Side-chain swaps in a nanobody designed against ribosomal protein uL18

The starting design was a 126-residue nanobody that lay with its CDR3 loop along a strand of the target, large ribosomal subunit protein uL18, and its CDR2 against a neighbouring helix. Every structure and ranking here came from computed predictions of the interface, with no affinity measured.

Target sequence: MISKPDKNKLRQKRHTRVRGKISGTTETPRLNVFRSNTNIYAQVIDDVTGTTLASASSLKLTGTKTEQAAEVGKLVAEAAKAKGVEEVVFDRGGYLYHGRVAALATAAREAGLKF

Starting nanobody: QVQLQESGGGLVQAGGSLRLSCAASGNTSSILATGWYRQAPGKERELVASIIIEGFTNYADSVKGRFTISRDNAKNTVYLQMNSLKPEDTAVYYCAAIDKDYIIINVHNLEAYPYWGQGTQVTVSS

Predicted starting complex, target first:
Amino acid sequence: MISKPDKNKLRQKRHTRVRGKISGTTETPRLNVFRSNTNIYAQVIDDVTGTTLASASSLKLTGTKTEQAAEVGKLVAEAAKAKGVEEVVFDRGGYLYHGRVAALATAAREAGLKF
Amino acid sequence: QVQLQESGGGLVQAGGSLRLSCAASGNTSSILATGWYRQAPGKERELVASIIIEGFTNYADSVKGRFTISRDNAKNTVYLQMNSLKPEDTAVYYCAAIDKDYIIINVHNLEAYPYWGQGTQVTVSS
């Protein structure tokens, strides 16, 4: 019999997770963020079909990491809008919503994506 | 944990104004977004307005130009100023919040909100 984790910690994890009906769809694709030590990447993914509708990365960008994250957010949002995407669900992955991740999200909203 | 308490509802004549308040308590520094939803009898709960910590706001088309959402960070309170009220604005109004710990974020989807107030009735008479 495997020992169970602390009940308070399990309740906190369940409370902070949103499951089931909040995922990417064709009408409301998922804006996903991936961050390496040196770069940041974004994709807009239709989870129903498994296809990437738009993507952008910091690989060719200059400036601070925060400035690069904002530009990635702008670029991915512009590419998604060119495909007719107006609304997304933002998937922050395993990253906290601050710093480069927040800068990317802010710029994507400024470029006109709703989330 | 975040607790939300609405106030300011009531009975008002068409063309009148009300200001709803949503006071937050508990771990308020974790709040990413606050939204106002409403539910009329026999209808689904719908987004009225939302405000994100960066200051971005959204409004339902039916209230745009008449309702204003704002935030007072010192009081941990979000307001919904409702002007030019119409009988079709009659509903229970709910305050809701999303915290920064959420993996998936969309302020337009009511299922994304873990924290809800009790609701306050707004009745607009003709």

Numbering runs sequentially along each chain, without an antibody scheme, and residues belong to the binder unless marked as the target's. Ile103 and Ile105 paired backbone to backbone with target Arg92 and Phe90, while Ile104 rested on target Ile22, Val89 and Asp91. Asn106 hydrogen bonded to target Glu87 and Val88, and Val107 and His108 covered target Phe115. In CDR2, Ile52, Glu54 and Phe56 met a patch around target Tyr97, Thr106 and Arg109. Each round applied swaps to the best design so far, the incumbent.

Round 1 tried Tyr115Ser and ranked about level with the start, which stayed the incumbent. Neither side chain kept a stable contact with the target, so the ring probably had little to contribute.

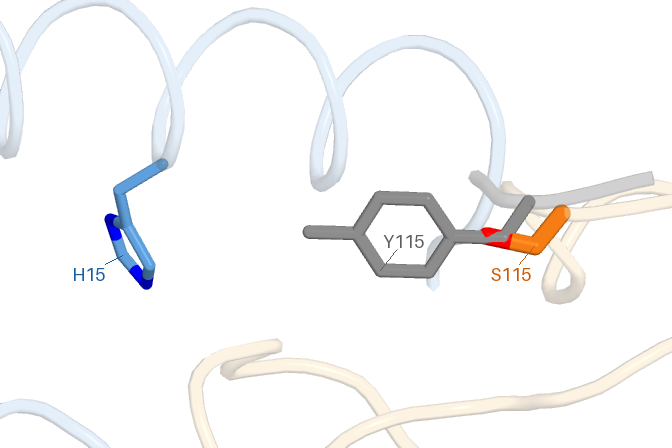
Tyr115Ser near target His15, with the old side chain gray, the new one orange and target residues blue. Dashes in these pictures mark polar contacts in a single prediction; some don't hold up in repeat predictions, and the text doesn't count them.

Round 2, Ile52Arg, ranked far worse. Isoleucine had leaned on target Arg109, and with arginine the nanobody could no longer be placed reliably. A larger, positive side chain beside a target arginine was a plausible cause, though there were no dependable new contacts to check.

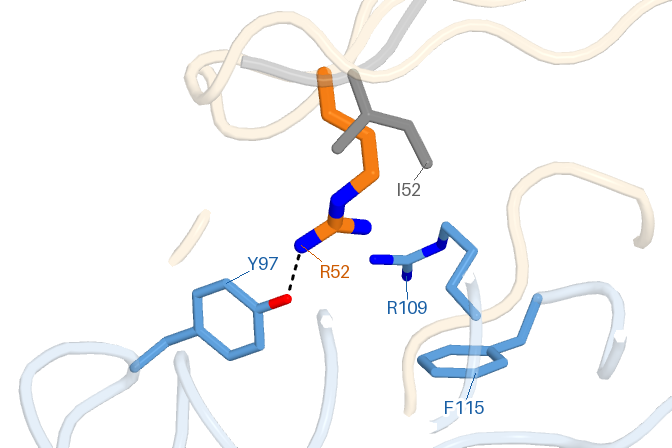
Ile52Arg with target Tyr97, Arg109 and Phe115.

Ile104Val in round 3 left the ranking essentially unchanged and was not kept. Valine touched target Ile22, Val89 and Asp91 just as isoleucine had, suggesting that a branched hydrophobe one carbon smaller could do the same job.

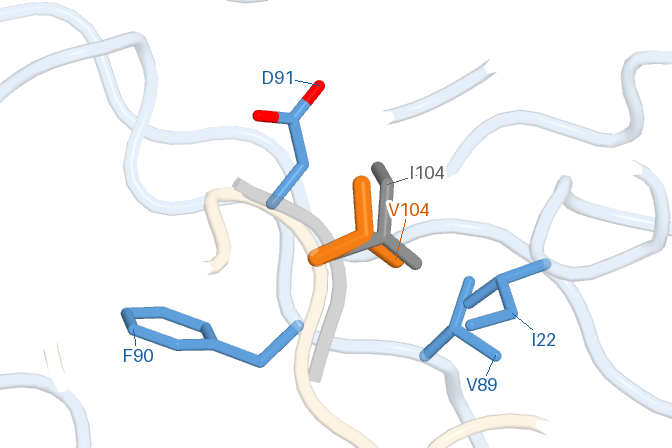
Ile104Val with target Ile22, Val89, Phe90 and Asp91.

Round 4 combined Glu54Val/Asp101Asn/Ile104Tyr and roughly tied with the incumbent. The pose, however, was different. Position 54 traded hydrogen bonds with target Tyr97 and Thr106 for contact with target Thr52, and position 101 moved from target Arg92 to target Lys21 and Ile22. Tyr104 lay on target Val33, Arg35, Leu96 and Val101. The tie therefore said little about the original site, and the start was retained.

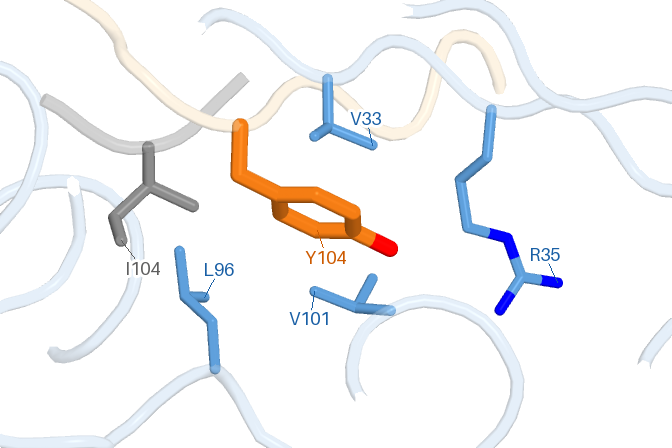
Ile104Tyr with target Val33, Arg35, Leu96 and Val101, the old binder overlaid on the new pose.

With Ala112Tyr, round 5 ranked far better and became the incumbent. Alanine had only grazed target Ile22, whereas tyrosine settled against target Ile22 and Val89 as the pose shifted. The ring probably covered hydrophobic surface that a methyl group could not reach.

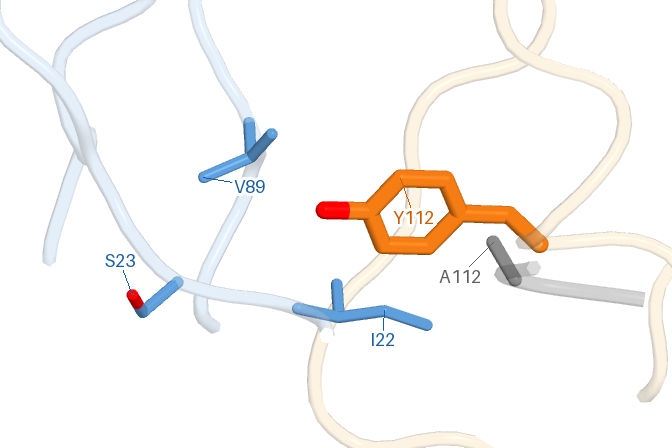
Ala112Tyr with target Ile22, Ser23 and Val89.

Round 6 brought Glu54Asp/Ile103Glu/Val107Ile, which ranked better, and all three were carried forward. In a shifted pose, Glu103 kept the backbone pairing with target Arg92 and added hydrogen bonds to the backbone of target Gly93 and Gly94. Backbone amides suit a carboxylate, which may have offset the nearby like charge of target Asp91. Asp54 held target Thr106 but let go of target Tyr97, Ile107 stayed on target Phe115, and Asn106 lost its bond to target Val88. No single swap could be credited.

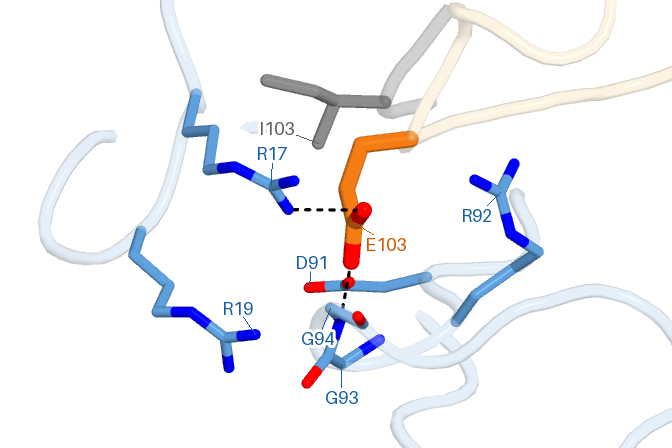
Ile103Glu with target Asp91, Arg92, Gly93 and Gly94, the old binder overlaid on the new pose.

Ile104Thr/Leu110Ala ranked worse in round 7. Threonine gained a hydrogen bond to the backbone of target Ile22 but gave up isoleucine's contact with target Val89, and alanine lost leucine's faint touch on target Pro5. Glu103 also came away from target Gly93. Reduced hydrophobic cover may have outweighed the contacts regained elsewhere.

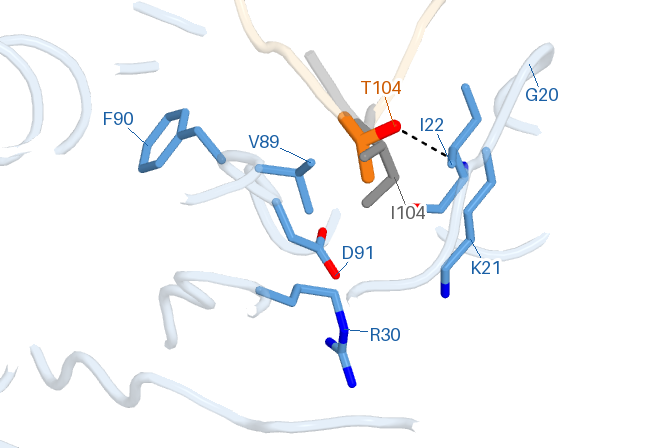
Ile104Thr with target Ile22, Val89 and Asp91.

Round 8 paired Ile104Leu/Glu111Thr and made no real difference to the ranking, so neither stayed. Despite a pose shift, leucine kept target Val89 and Asp91 and also reached target Ser23. Position 111 made only glancing contacts before and after. Another aliphatic residue seemed acceptable at 104.

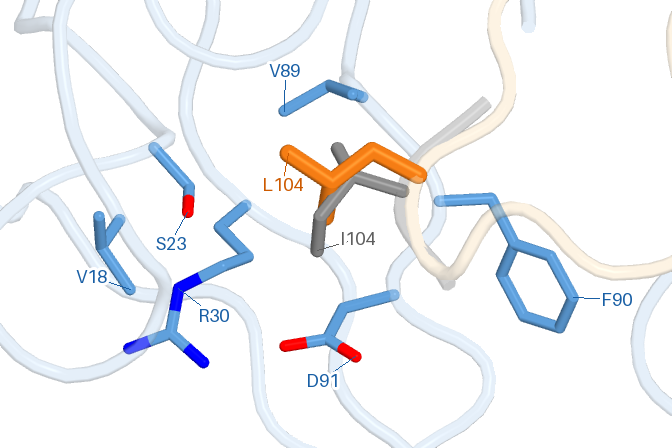
Ile104Leu with target Ser23, Val89 and Asp91.

In round 9, Asn106Val ranked far worse. Asparagine's hydrogen bond to target Glu87 gave way to nonpolar contact with target Val89. His108 picked up a bond to target Glu87, but this did not rescue the design. The site apparently favored a polar amide, although valine's branching might also have strained the loop.

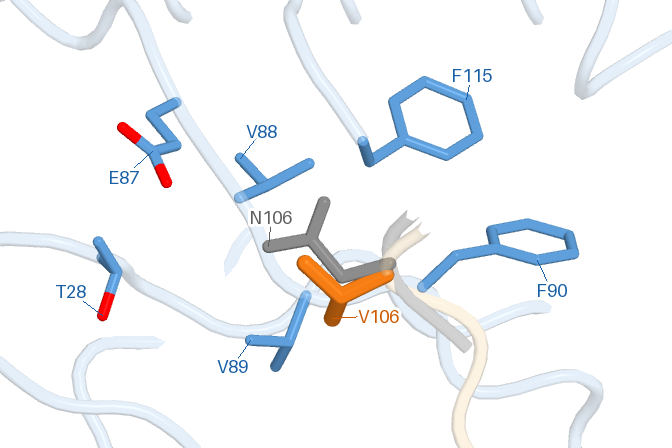
Asn106Val with target Glu87, Val88, Val89 and Phe115.

Round 10 introduced Phe56Tyr/Lys100Ile/Asp101Arg/Tyr102Arg and ranked better, so all four entered the incumbent. Tyr56 sat on target Thr106 and Arg109 as phenylalanine had, and positions 100 and 102 kept their backbone bonds to target Arg92. Arg101 had no lasting partner, and Arg102 lost tyrosine's contacts with target Leu10 and Arg14. Asn106 regained target Val88, while Asp54 replaced Ile105 against target Tyr97. These exchanges did not clearly explain the gain.

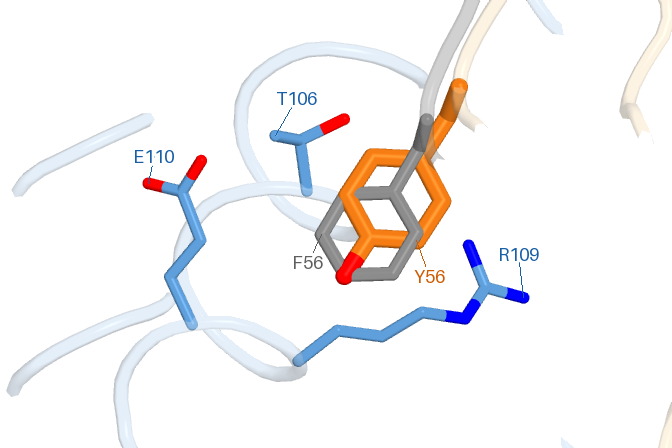
Phe56Tyr with target Thr106, Arg109 and Glu110.

Asn58Thr/Asn109Arg, in round 11, ranked better and was adopted. Position 58 made no stable contact in either form. Position 109 had made none as asparagine, but as arginine it formed a salt bridge with target Glu87. That charge pair was the likelier source of the gain, though it was not tested alone. Glu103 meanwhile lost its bond to target Gly93.

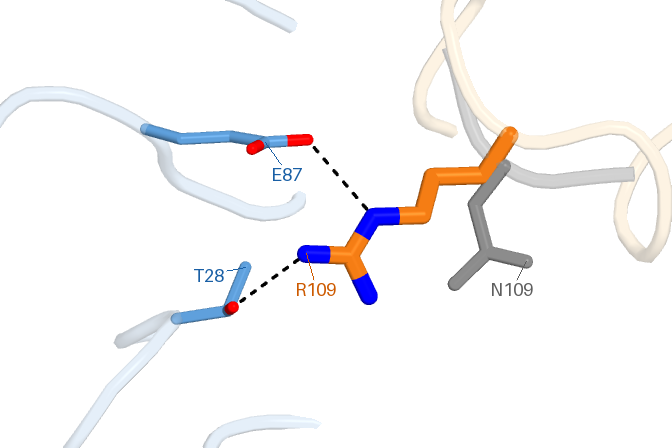
Asn109Arg with target Thr28 and Glu87.

Round 12 tested Tyr56Arg/Ile105Phe, and the pair ranked worse. Arg56 hydrogen bonded to target Thr106 but lost the ring's contact with target Arg109, whose charge may have repelled it. Phe105 kept the backbone pairing with target Phe90 and spread onto target Arg92 and Tyr97. Extra contacts did not guarantee a better design, and either swap could have been responsible.

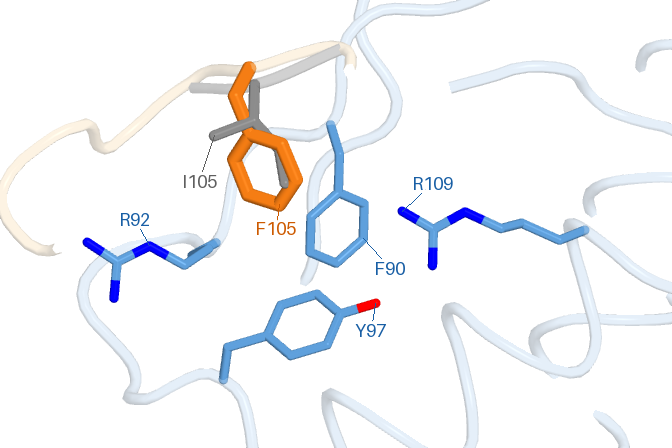
Ile105Phe with target Phe90, Arg92, Tyr97 and Arg109.

The round 13 design, Tyr56Phe/Glu103Ile/Tyr112Asp, ranked far worse. Phe56 preserved tyrosine's contacts. Ile103 kept the backbone pairing but lost glutamate's salt bridge with target Arg92 and hydrogen bond to target Gly94. Asp112 lost tyrosine's light touch on target Val89, and the bridge from Arg109 to target Glu87 disappeared too. Losing those charge pairs probably mattered, although the swaps were not separated.

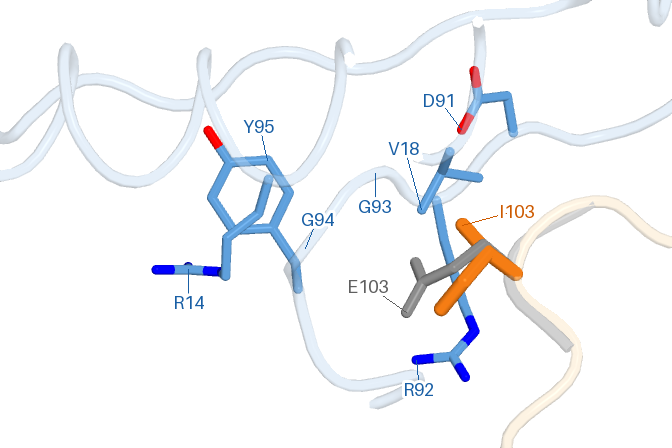
Glu103Ile with target Val18, Arg92, Gly93 and Gly94.

Round 14 changed only Tyr112Ile and ranked worse. Tyrosine by then merely brushed target Val89, and isoleucine made no persistent contact, while Ile105 picked up target Tyr97. The ring's longer reach may still have helped, but so faint a contact explained the drop poorly.

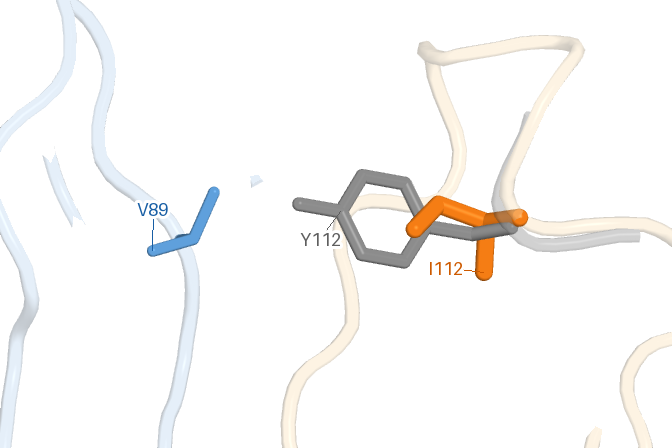
Tyr112Ile with target Val89.

Ile100Gln/Arg102Gln/Ile104Leu/Ile107Tyr came out far worse in round 15. Both glutamines retained the backbone bonds to target Arg92, and Gln100 added a side-chain bond. Leu104 exchanged target Val18 for target Ile22. Tyr107 extended from target Phe115 to target Arg109, while Tyr56 lost target Thr106. Since leucine had been tolerated at 104 earlier, crowding by Tyr107 was one possibility, but the contacts did not settle it.

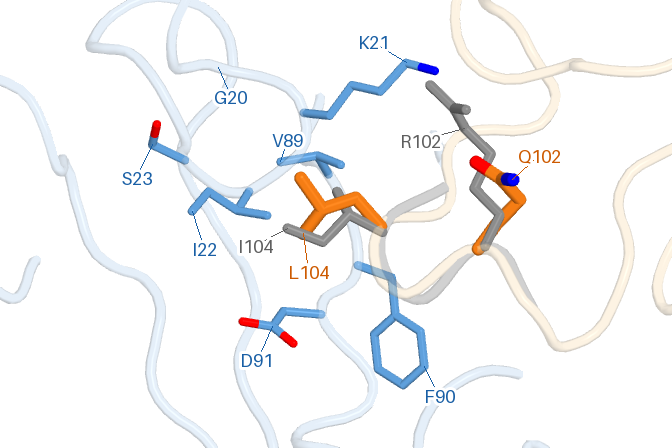
Ile104Leu and Arg102Gln with target Ile22, Val89, Phe90 and Asp91.

In round 16, Ile52Phe ranked worse than the incumbent. Phenylalanine kept isoleucine's contact with target Tyr97 and reached target Arg109, which Tyr56 then lost. The ring seemed to compete with its neighbour. Together with the arginine result, this suggested limited room at 52.

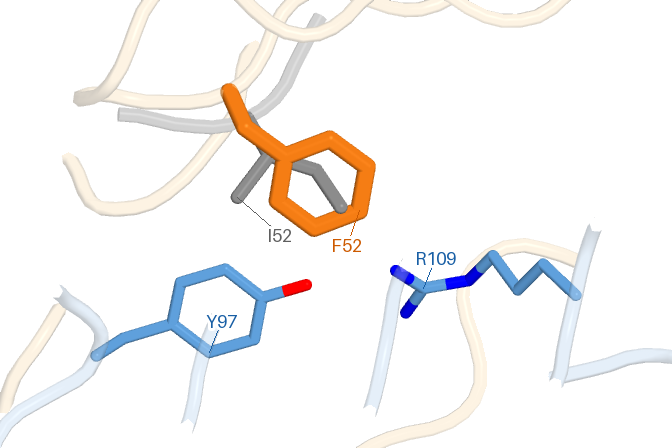
Ile52Phe with target Tyr97 and Arg109.

Round 17 made the swaps Ile104Phe/Ile105Leu, for a worse ranking. Phe104 stayed on the strand but left target Val18 for target Ser23 and Arg30, and Leu105 kept target Phe90 while adding target Tyr97. Glu103 lost its backbone pairing with target Arg92, so the reshaped side chains may have disturbed the loop's fit along the strand.

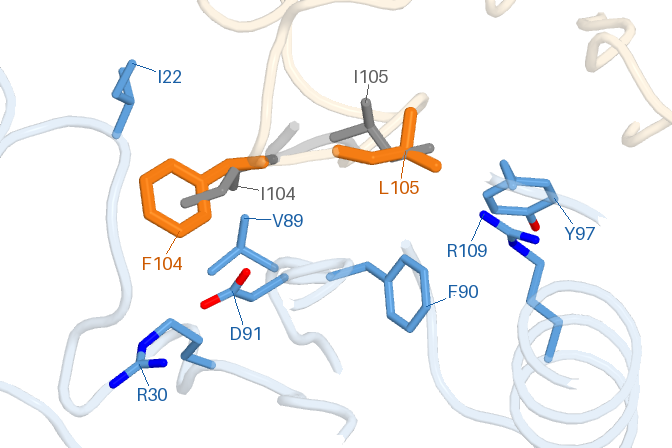
Ile104Phe and Ile105Leu with target Arg30, Val89, Phe90, Asp91 and Tyr97.

Round 18, Ile104Thr/His108Gln, ranked worse. Threonine retained target Asp91 but lost target Val18 and Val89, and glutamine kept target Lys114 without histidine's contact on target Phe115. Both swaps uncovered hydrophobic target residues, which was the likely cost.

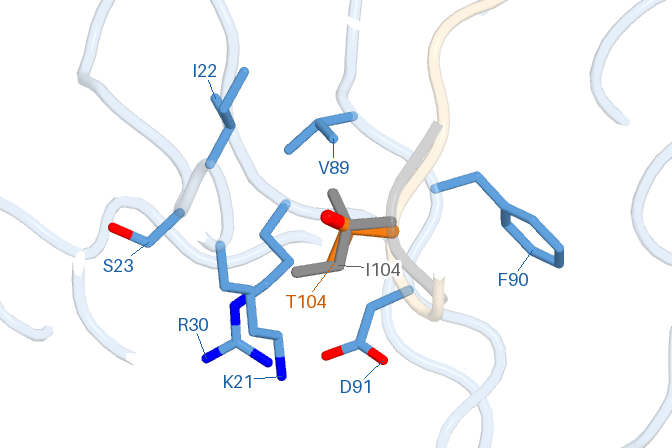
Ile104Thr with target Ile22, Val89, Phe90 and Asp91.

The best design overall was the round 11 incumbent, which ranked far better than the start and had a confidently predicted interface. It carried Glu54Asp, Phe56Tyr, Asn58Thr, Lys100Ile, Asp101Arg, Tyr102Arg, Ile103Glu, Val107Ile, Asn109Arg and Ala112Tyr.

Final nanobody: QVQLQESGGGLVQAGGSLRLSCAASGNTSSILATGWYRQAPGKERELVASIIIDGYTTYADSVKGRFTISRDNAKNTVYLQMNSLKPEDTAVYYCAAIDIRREIINIHRLEYYPYWGQGTQVTVSS

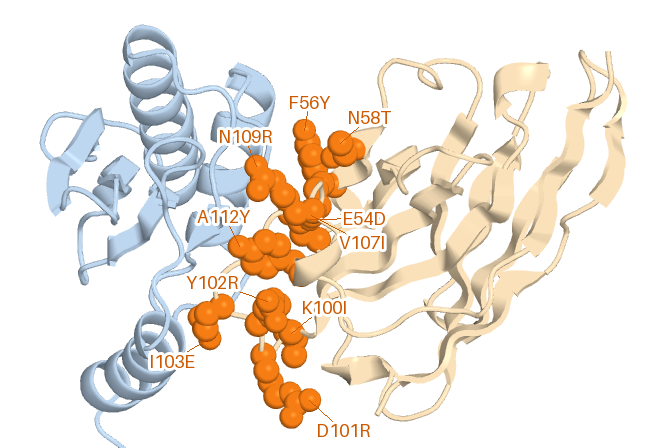
The whole final complex, with the target pale blue, the binder pale orange and side chains that differ from the start as orange spheres.

The predictions favored a CDR3 whose backbone paired with target Phe90 and Arg92 through positions 105 and 103, with polar anchors at both ends. At one end, Glu103 engaged target Arg92 and the backbone of target Gly94. At the other, Asn106 and Arg109 met target Glu87, with only the asparagine supported by a single swap. Between them, the predictions favored an aliphatic residue at 104 over target Val89, alongside Ile105. Tyrosine was the best residue tried at 112, despite its faint final contact. Ile107 and His108 covered target Phe115, while CDR2 did best with a compact hydrophobe at 52 and an aromatic ring at 56 against target Thr106 and Arg109.

The clearest things to avoid were arginine or phenylalanine at 52, valine at 106 and loss of the ring at 112. Arginine at 56, removal of the acid at 103, threonine or phenylalanine at 104, replacements for Ile105, tyrosine at 107 and glutamine at 108 also appeared in designs predicted to be worse, but only alongside other swaps, so those warnings were less certain.